Design review of a nanobody against a bacterial antitoxin

The target was the antitoxin component of a bacterial toxin-antitoxin system.

Target sequence: MTQDKLNPVHPGEILAEEFLKPMGLTPEQLASDIGVNITQLDKIIAEKEGMNADMALRLARYFGTSPRFWTGLQADYDLDVTSEYLGNRLEQEVKPRAVAAG

Starting nanobody, numbered sequentially along the chain: EVQLVESGGGLVQAGGSLRLSCAASGFTVSTVRMGWYRQAPGKQRVVVASIRRSGGTYYSNSVKGRFTISRDNAKNTVYLQMNSLKPEDTAVYYCAKRVFSPSSDSYSVEQYWGQGTQVTVSS

In silico complex, binder last:
């Protein structure tokens, strides 16, 4: 099915690499403009803290994306990291329910 | 008209080295995430290395310390230097451009692949 195994990409990387740097916008300017604590924003950019709904809504309004752009990136990151952590355990511990004829 | 053309593959003895090249056209390699992937017969295609717009790099554990991804922005080319090659490195190697974009509901990922270049490591 989906065949490719890609490295996980944190929403903080997307924010820094695809928005801030190309626009010449500093984290300090962003934090001021969207009314958040610079420390929290720095943790997200450093990939030490996840993207929550509050931050997603603020970034979406500021940059003109949907909020689901940010929360979707976070959800997929969480799945990717957890999948790497589980490794073969998922296949060994859980068998698909046999739903072959749809 | 995005194009990615890999080259530099071949047959090499274990312990040897190869340098793969990925010539890109239709976009600038320094503006997107680029990566090298490999696929052994009957197996899934897996990430080997990637390079961010900013130049930050990622390596899978199986190649860390042996492989180096780099790019030459003047030539619009991405490289994979492969040292201390092992038979387990035998695969078709693909260059790819990976782009995350806003969509109407969430985001989309565009993955553009080259044709691949065969690397065969003999013991």
């Amino acid at each position: 099915m989906t065949q490719d195994k890609l490295n996980p990409v944190h929403p903080g990387e997307i924010l820094a690499e695809e928005f801030l740097k190309p626009m010449g916008l500093t984290p300090e300017q962003l934090a001021s403009d969207i009314g958040v604590n610079i420390t929290q924003l720095d943790k997200i950019i450093a990939e030490k803290e996840g993207m929550n709904a509050d931050m997603a809504l603020r970034l979406a309004r500021y940059f003109g994306t949907s909020p689901r752009f940010w929360t979707g990136l976070q959800a997929d990151y969480d799945l990717d990291v957890t999948s790497e952590y589980l490794g073969n355990r998922l296949e060994q511990e859980v068998k698909p329910r046999a739903v072959a004829a749809g | 008209e995005v194009q990615l053309v890999e080259s530099g593959g071949g047959l090499v003895q274990a312990g040897g080295s190869l340098r793969l090249s990925c010539a890109a056209s239709g976009f600038t390699v320094s503006t997107v995430r680029m990566g090298w992937y490999r696929q052994a017969p009957g197996k899934q295609r897996v990430v080997v290395a990637s390079i961010r717009r900013s130049g930050g790099t990622y390596y899978s554990n199986s190649v860390k310390g042996r492989f180096t991804i780099s790019r030459d922005n003047a030539k619009n080319t991405v490289y994979l230097q492969m040292n201390s090659l092992k038979p387990e490195d035998t695969a078709v190697y693909y260059c790819a451009k990976r782009v995350f974009s806003p969509s109407s509901d969430s985001y989309s990922v565009e993955q553009y692949w080259g044709q691949g270049t065969q690397v065969t490591v003999s013991s």

All structures and binding outcomes described here were predicted by computation, and none was measured.

The first variant, Ser106Tyr in the binder's CDR3, ranked about level with the starting design. Serine had rested against target Arg68 and hydrogen-bonded to its backbone, whereas tyrosine lay against target Gly72. The exchange appeared to be an even one, and serine stayed.

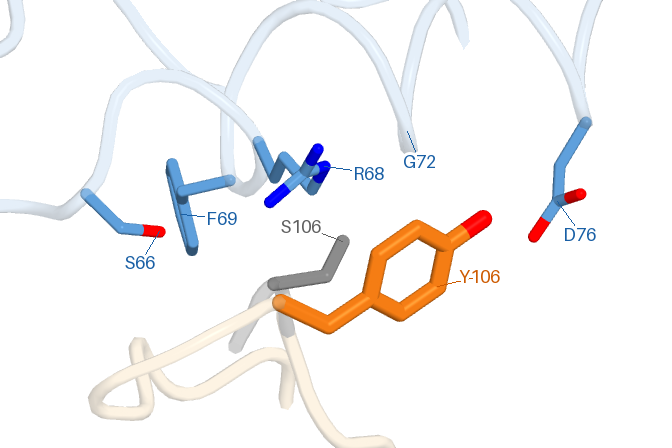
Ser106Tyr near target Arg68 and Gly72, with the old side chain in gray, the new one in orange and target residues in blue. These views use one predicted model apiece and draw its polar contacts as dashes; the text follows the consensus of the predictions, so the two can differ.

Ser101Phe, in the same loop, left the ranking essentially unchanged. Both residues only grazed target Phe69, so the added ring found no real aromatic partner and was not kept.

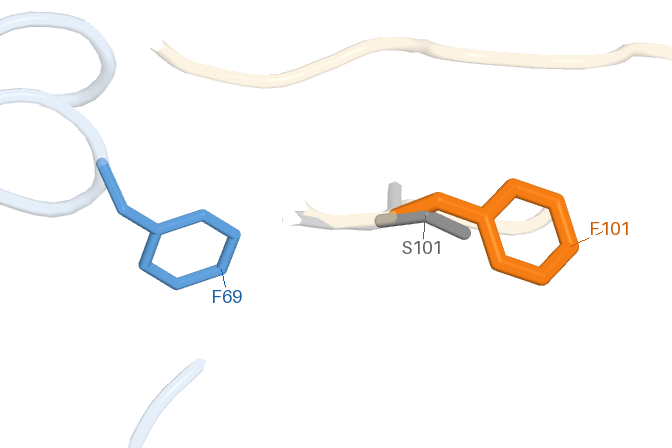
Ser101Phe beside target Phe69.

The calculation strongly favored Ser104Tyr, also in CDR3. Serine had made no lasting contact, but tyrosine packed against target Thr65 and Ser66 and formed two hydrogen bonds with Ser66, one of them between backbones. This probably anchored CDR3 to that target loop. Elsewhere, binder Arg98 gained salt bridges to target Glu13 and Glu18, while binder Arg52 lost its bridge to Glu13 and binder Tyr107 came away from target Phe69 and Gly72. This variant became the working design.

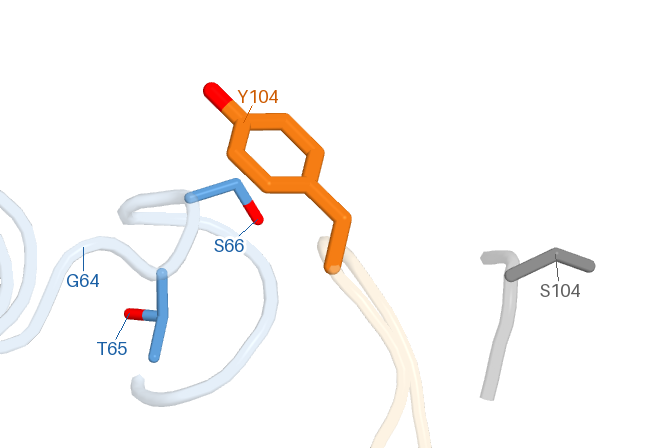
Ser104Tyr with target Gly64, Thr65 and Ser66, the old binder laid onto the new pose.

Tyr107Phe ranked far below the working design. This CDR3 tyrosine had sat against Leu73 and Asp76 on a target helix and hydrogen-bonded to Asp76. With phenylalanine, the complex could not be modelled reliably. Since the swap removed only a hydroxyl, that hydrogen bond was the likely loss.

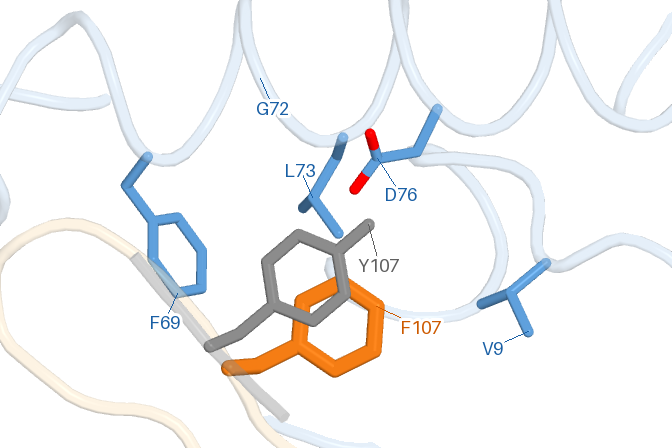
Tyr107Phe with target Leu73 and Asp76.

In CDR2, Arg53Lys was neither favored nor disfavored. Lysine preserved the salt bridge to target Glu18 but gave up the hydrogen bonds to target Glu17 and the packing against target Lys21. Binder Trp113 also lost touch with target Asp4. These losses had little apparent cost, but with nothing gained, arginine stayed.

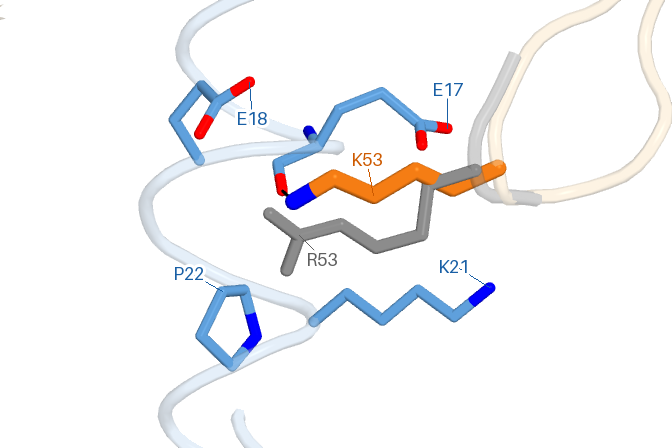
Arg53Lys among target Glu17, Glu18 and Lys21.

Tyr104Leu was strongly disfavored. Leucine retained a hydrogen bond to target Ser66, but the backbone pairing and the packing against target Thr65 and Ser66 disappeared. A flat ring may have held the two loops together in a way that a branched aliphatic side chain could not.

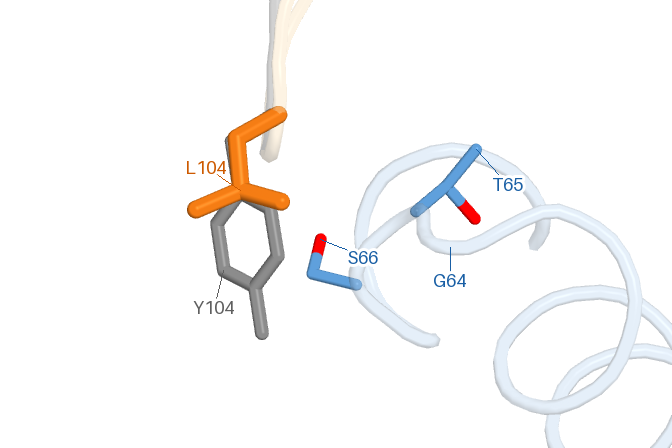
Tyr104Leu beside target Thr65 and Ser66.

Arg98Tyr, at the base of CDR3, ranked much lower. Arginine had paired with Glu13 and Glu18 on an acidic target helix, and a neutral ring could not supply that charge. No dependable binding arrangement emerged, so the tyrosine's own contacts were unknown.

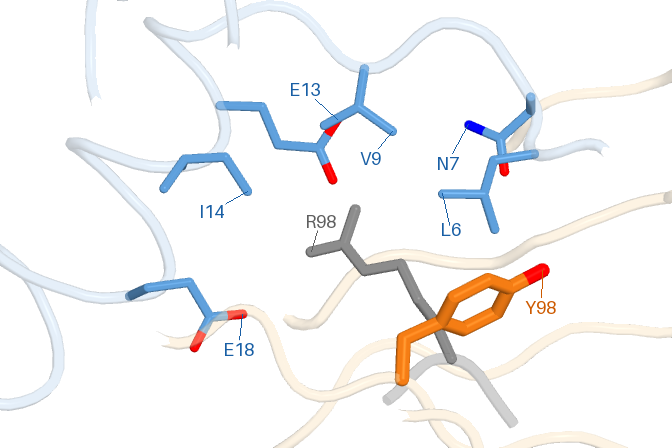
Arg98Tyr with target Glu13, Ile14 and Glu18.

The calculation heavily disfavored Phe100Met. This CDR3 phenylalanine had nestled among target Ile14, Glu18, Phe69 and Leu73, a largely hydrophobic patch spanning two helices. The methionine variant could not be placed with confidence, which suggested that the patch needed the ring's breadth and rigidity as well as its hydrophobicity.

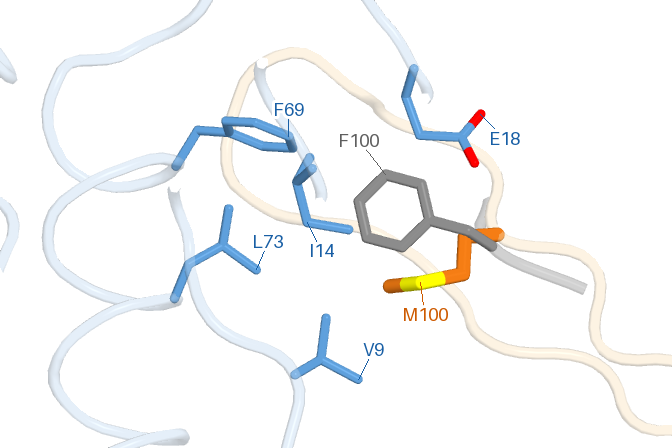
Phe100Met amid target Ile14, Glu18, Phe69 and Leu73.

With Tyr107Asn, the design ranked far lower and its placement on the target was uncertain. Asparagine can donate a hydrogen bond, but it was probably too short to reproduce tyrosine's bond to target Asp76 while covering target Leu73. Together with the phenylalanine result, this implied that both ring and hydroxyl mattered.

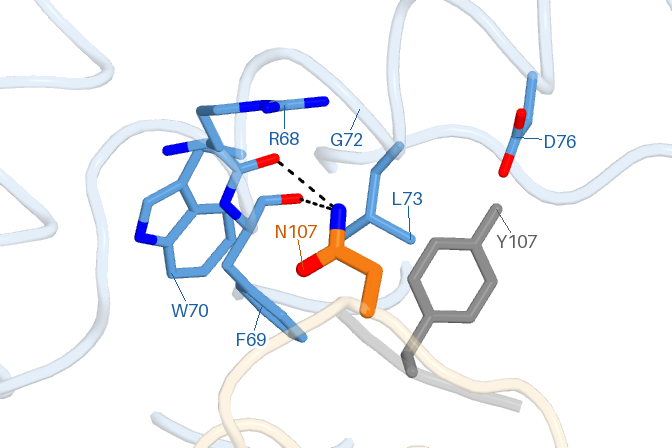
Tyr107Asn near target Gly72, Leu73 and Asp76.

Arg52Lys in CDR2 ranked higher and joined Tyr104 in the working design. Like arginine, lysine lay against target Glu13 and Glu17 and formed a salt bridge with target Glu47. The only new contact was between binder framework residue Val47 and target Leu6, so the contacts at the swapped position did not explain the gain.

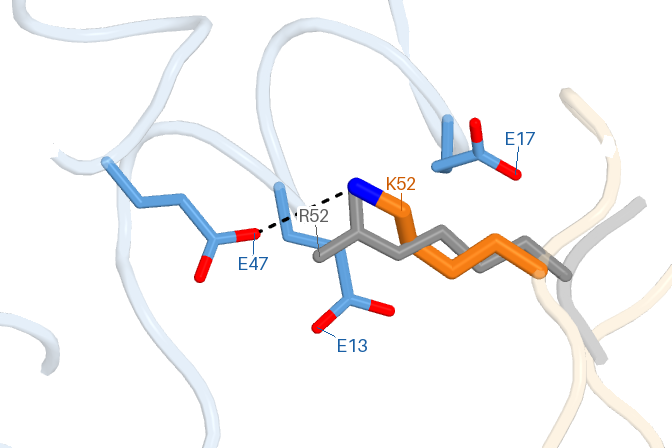
Arg52Lys with target Glu13, Glu17 and Glu47.

The nearby swap Ser54Asn made no appreciable difference to the ranking. The backbone hydrogen bond to target Glu17 survived, but serine's other bond to it was lost, as was the packing of binder Lys52 against it. New contacts from binder Arg33 to target Asn7 and from binder Tyr58 to target Pro8 may have compensated. Serine was retained.

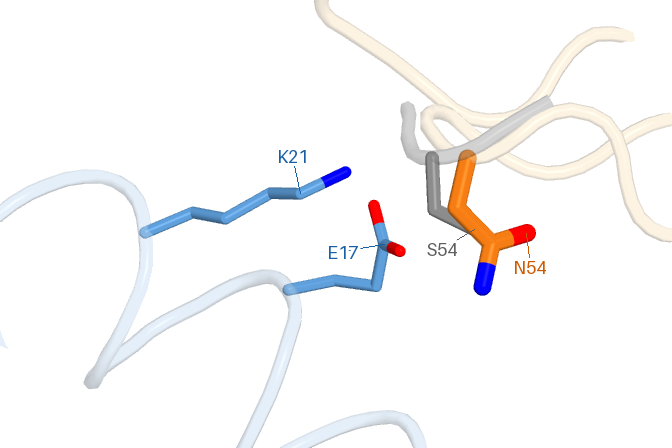
Ser54Asn beside target Glu17 and Lys21.

Arg98Asn was disfavored by a wide margin. Asparagine touched target Leu6 in place of arginine's salt bridges to target Glu13 and Glu18. Binder Gln44 and Arg45 lost hydrogen bonds to the target's N-terminal backbone, and binder Lys52 stopped packing against target Glu17. Gains elsewhere, including a salt bridge from binder Arg53 to Glu17, apparently could not offset these losses.

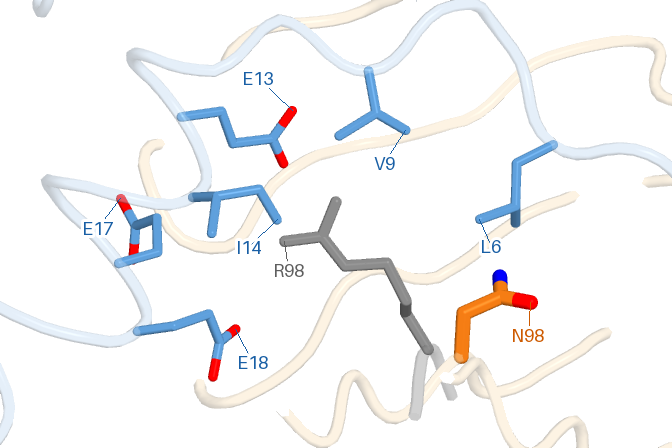
Arg98Asn with target Leu6, Glu13 and Glu18.

Ser106Leu ranked far lower than the working design. By this stage serine only brushed target Phe69, and leucine did the same, so the contacts offered no explanation. Size alone was a doubtful cause, because the larger tyrosine had been tolerated here, although in the starting design.

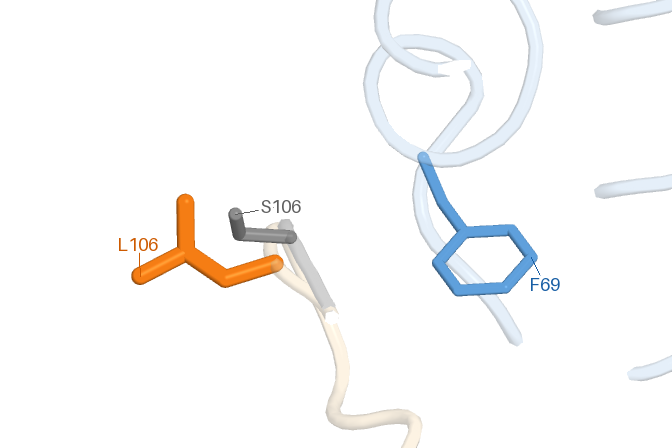
Ser106Leu near target Phe69.

Arg98Tyr, tried again with Lys52 present, was once more strongly disfavored. Removing the charged partner of target Glu13 and Glu18 again left no trustworthy model of the complex. Both a large and a small neutral residue had now fared poorly here, pointing to a need for positive charge.

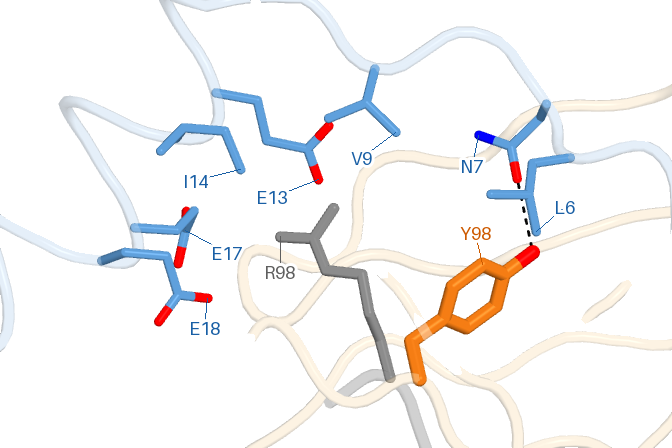
Arg98Tyr among target Glu13, Glu17 and Glu18.

The calculation favored Arg53Gln. In the working design, arginine no longer bridged to target Glu18, and instead lay along target Glu17, Lys21 and Pro22. Glutamine kept packing and backbone hydrogen bonding with Glu17 and let go of the other two. Binder Arg33 and Ser50 gained contacts with target Asn7, as did binder Tyr58 with target Pro8. Removing a positive charge near Lys21 may have helped, which would fit the earlier lack of benefit from lysine. The swap was carried forward.

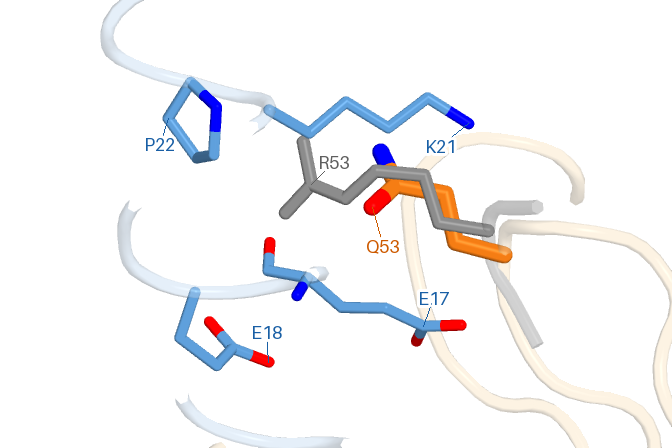
Arg53Gln with target Glu17, Lys21 and Pro22.

Val109Ile in CDR3 ranked higher and was adopted. Valine had touched target Leu6, and isoleucine reached both Leu6 and target Val9. Its extra carbon plausibly gave fuller coverage of this hydrophobic stretch.

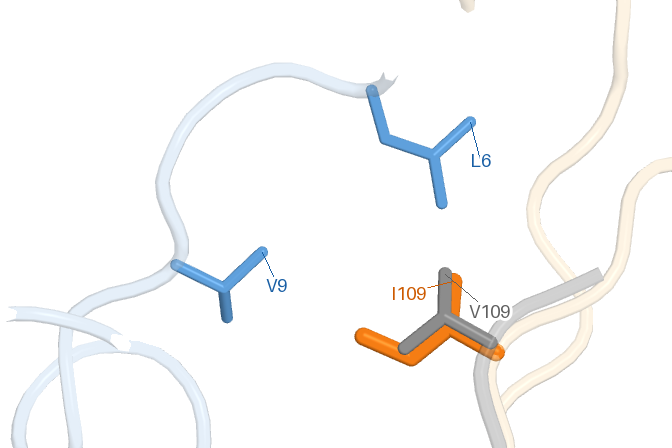
Val109Ile beside target Leu6 and Val9.

The best design overall was Arg52Lys + Arg53Gln + Ser104Tyr + Val109Ile. It ranked far higher than the starting nanobody, and its interface was predicted with confidence.

Final sequence: EVQLVESGGGLVQAGGSLRLSCAASGFTVSTVRMGWYRQAPGKQRVVVASIKQSGGTYYSNSVKGRFTISRDNAKNTVYLQMNSLKPEDTAVYYCAKRVFSPSYDSYSIEQYWGQGTQVTVSS

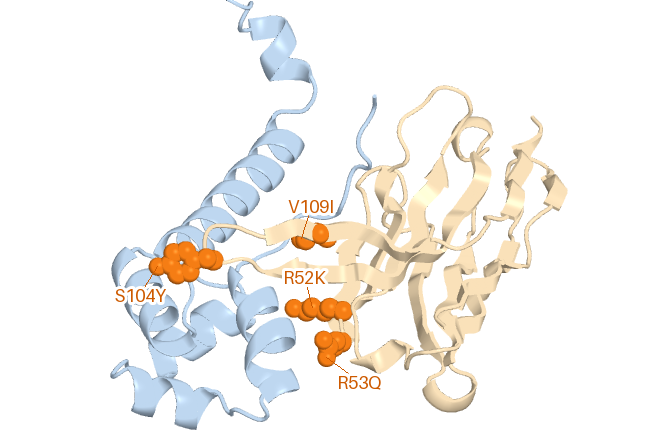
The final complex, with the target in pale blue, the binder in pale orange and side chains that differ from the start as orange spheres.

Against this target, the predictions favored an interface carried largely by four CDR3 residues. These were a positively charged arginine at 98 for target Glu13 and Glu18, a phenylalanine at 100 for the hydrophobic patch around target Ile14 and Phe69, a tyrosine at 104 against target Thr65 and Ser66, and a tyrosine at 107 whose hydroxyl could reach target Asp76. More modest predicted gains came from lysine at 52 facing the target's glutamates, neutral glutamine at 53 beside target Glu17, and isoleucine at 109 over target Leu6 and Val9. Binder framework residues 37, 44 to 47 and 113 held the target's N-terminal segment in the model, but their preferences were not tested.

The predictions argued against neutral residues at binder position 98, aliphatic replacements for the rings at 100 and 104, loss of either ring or hydroxyl at 107, and leucine at 106. Aromatic side chains added at 101 or 106 brought no benefit, and extra bulk was favored only where it added contacts while preserving those the position already made.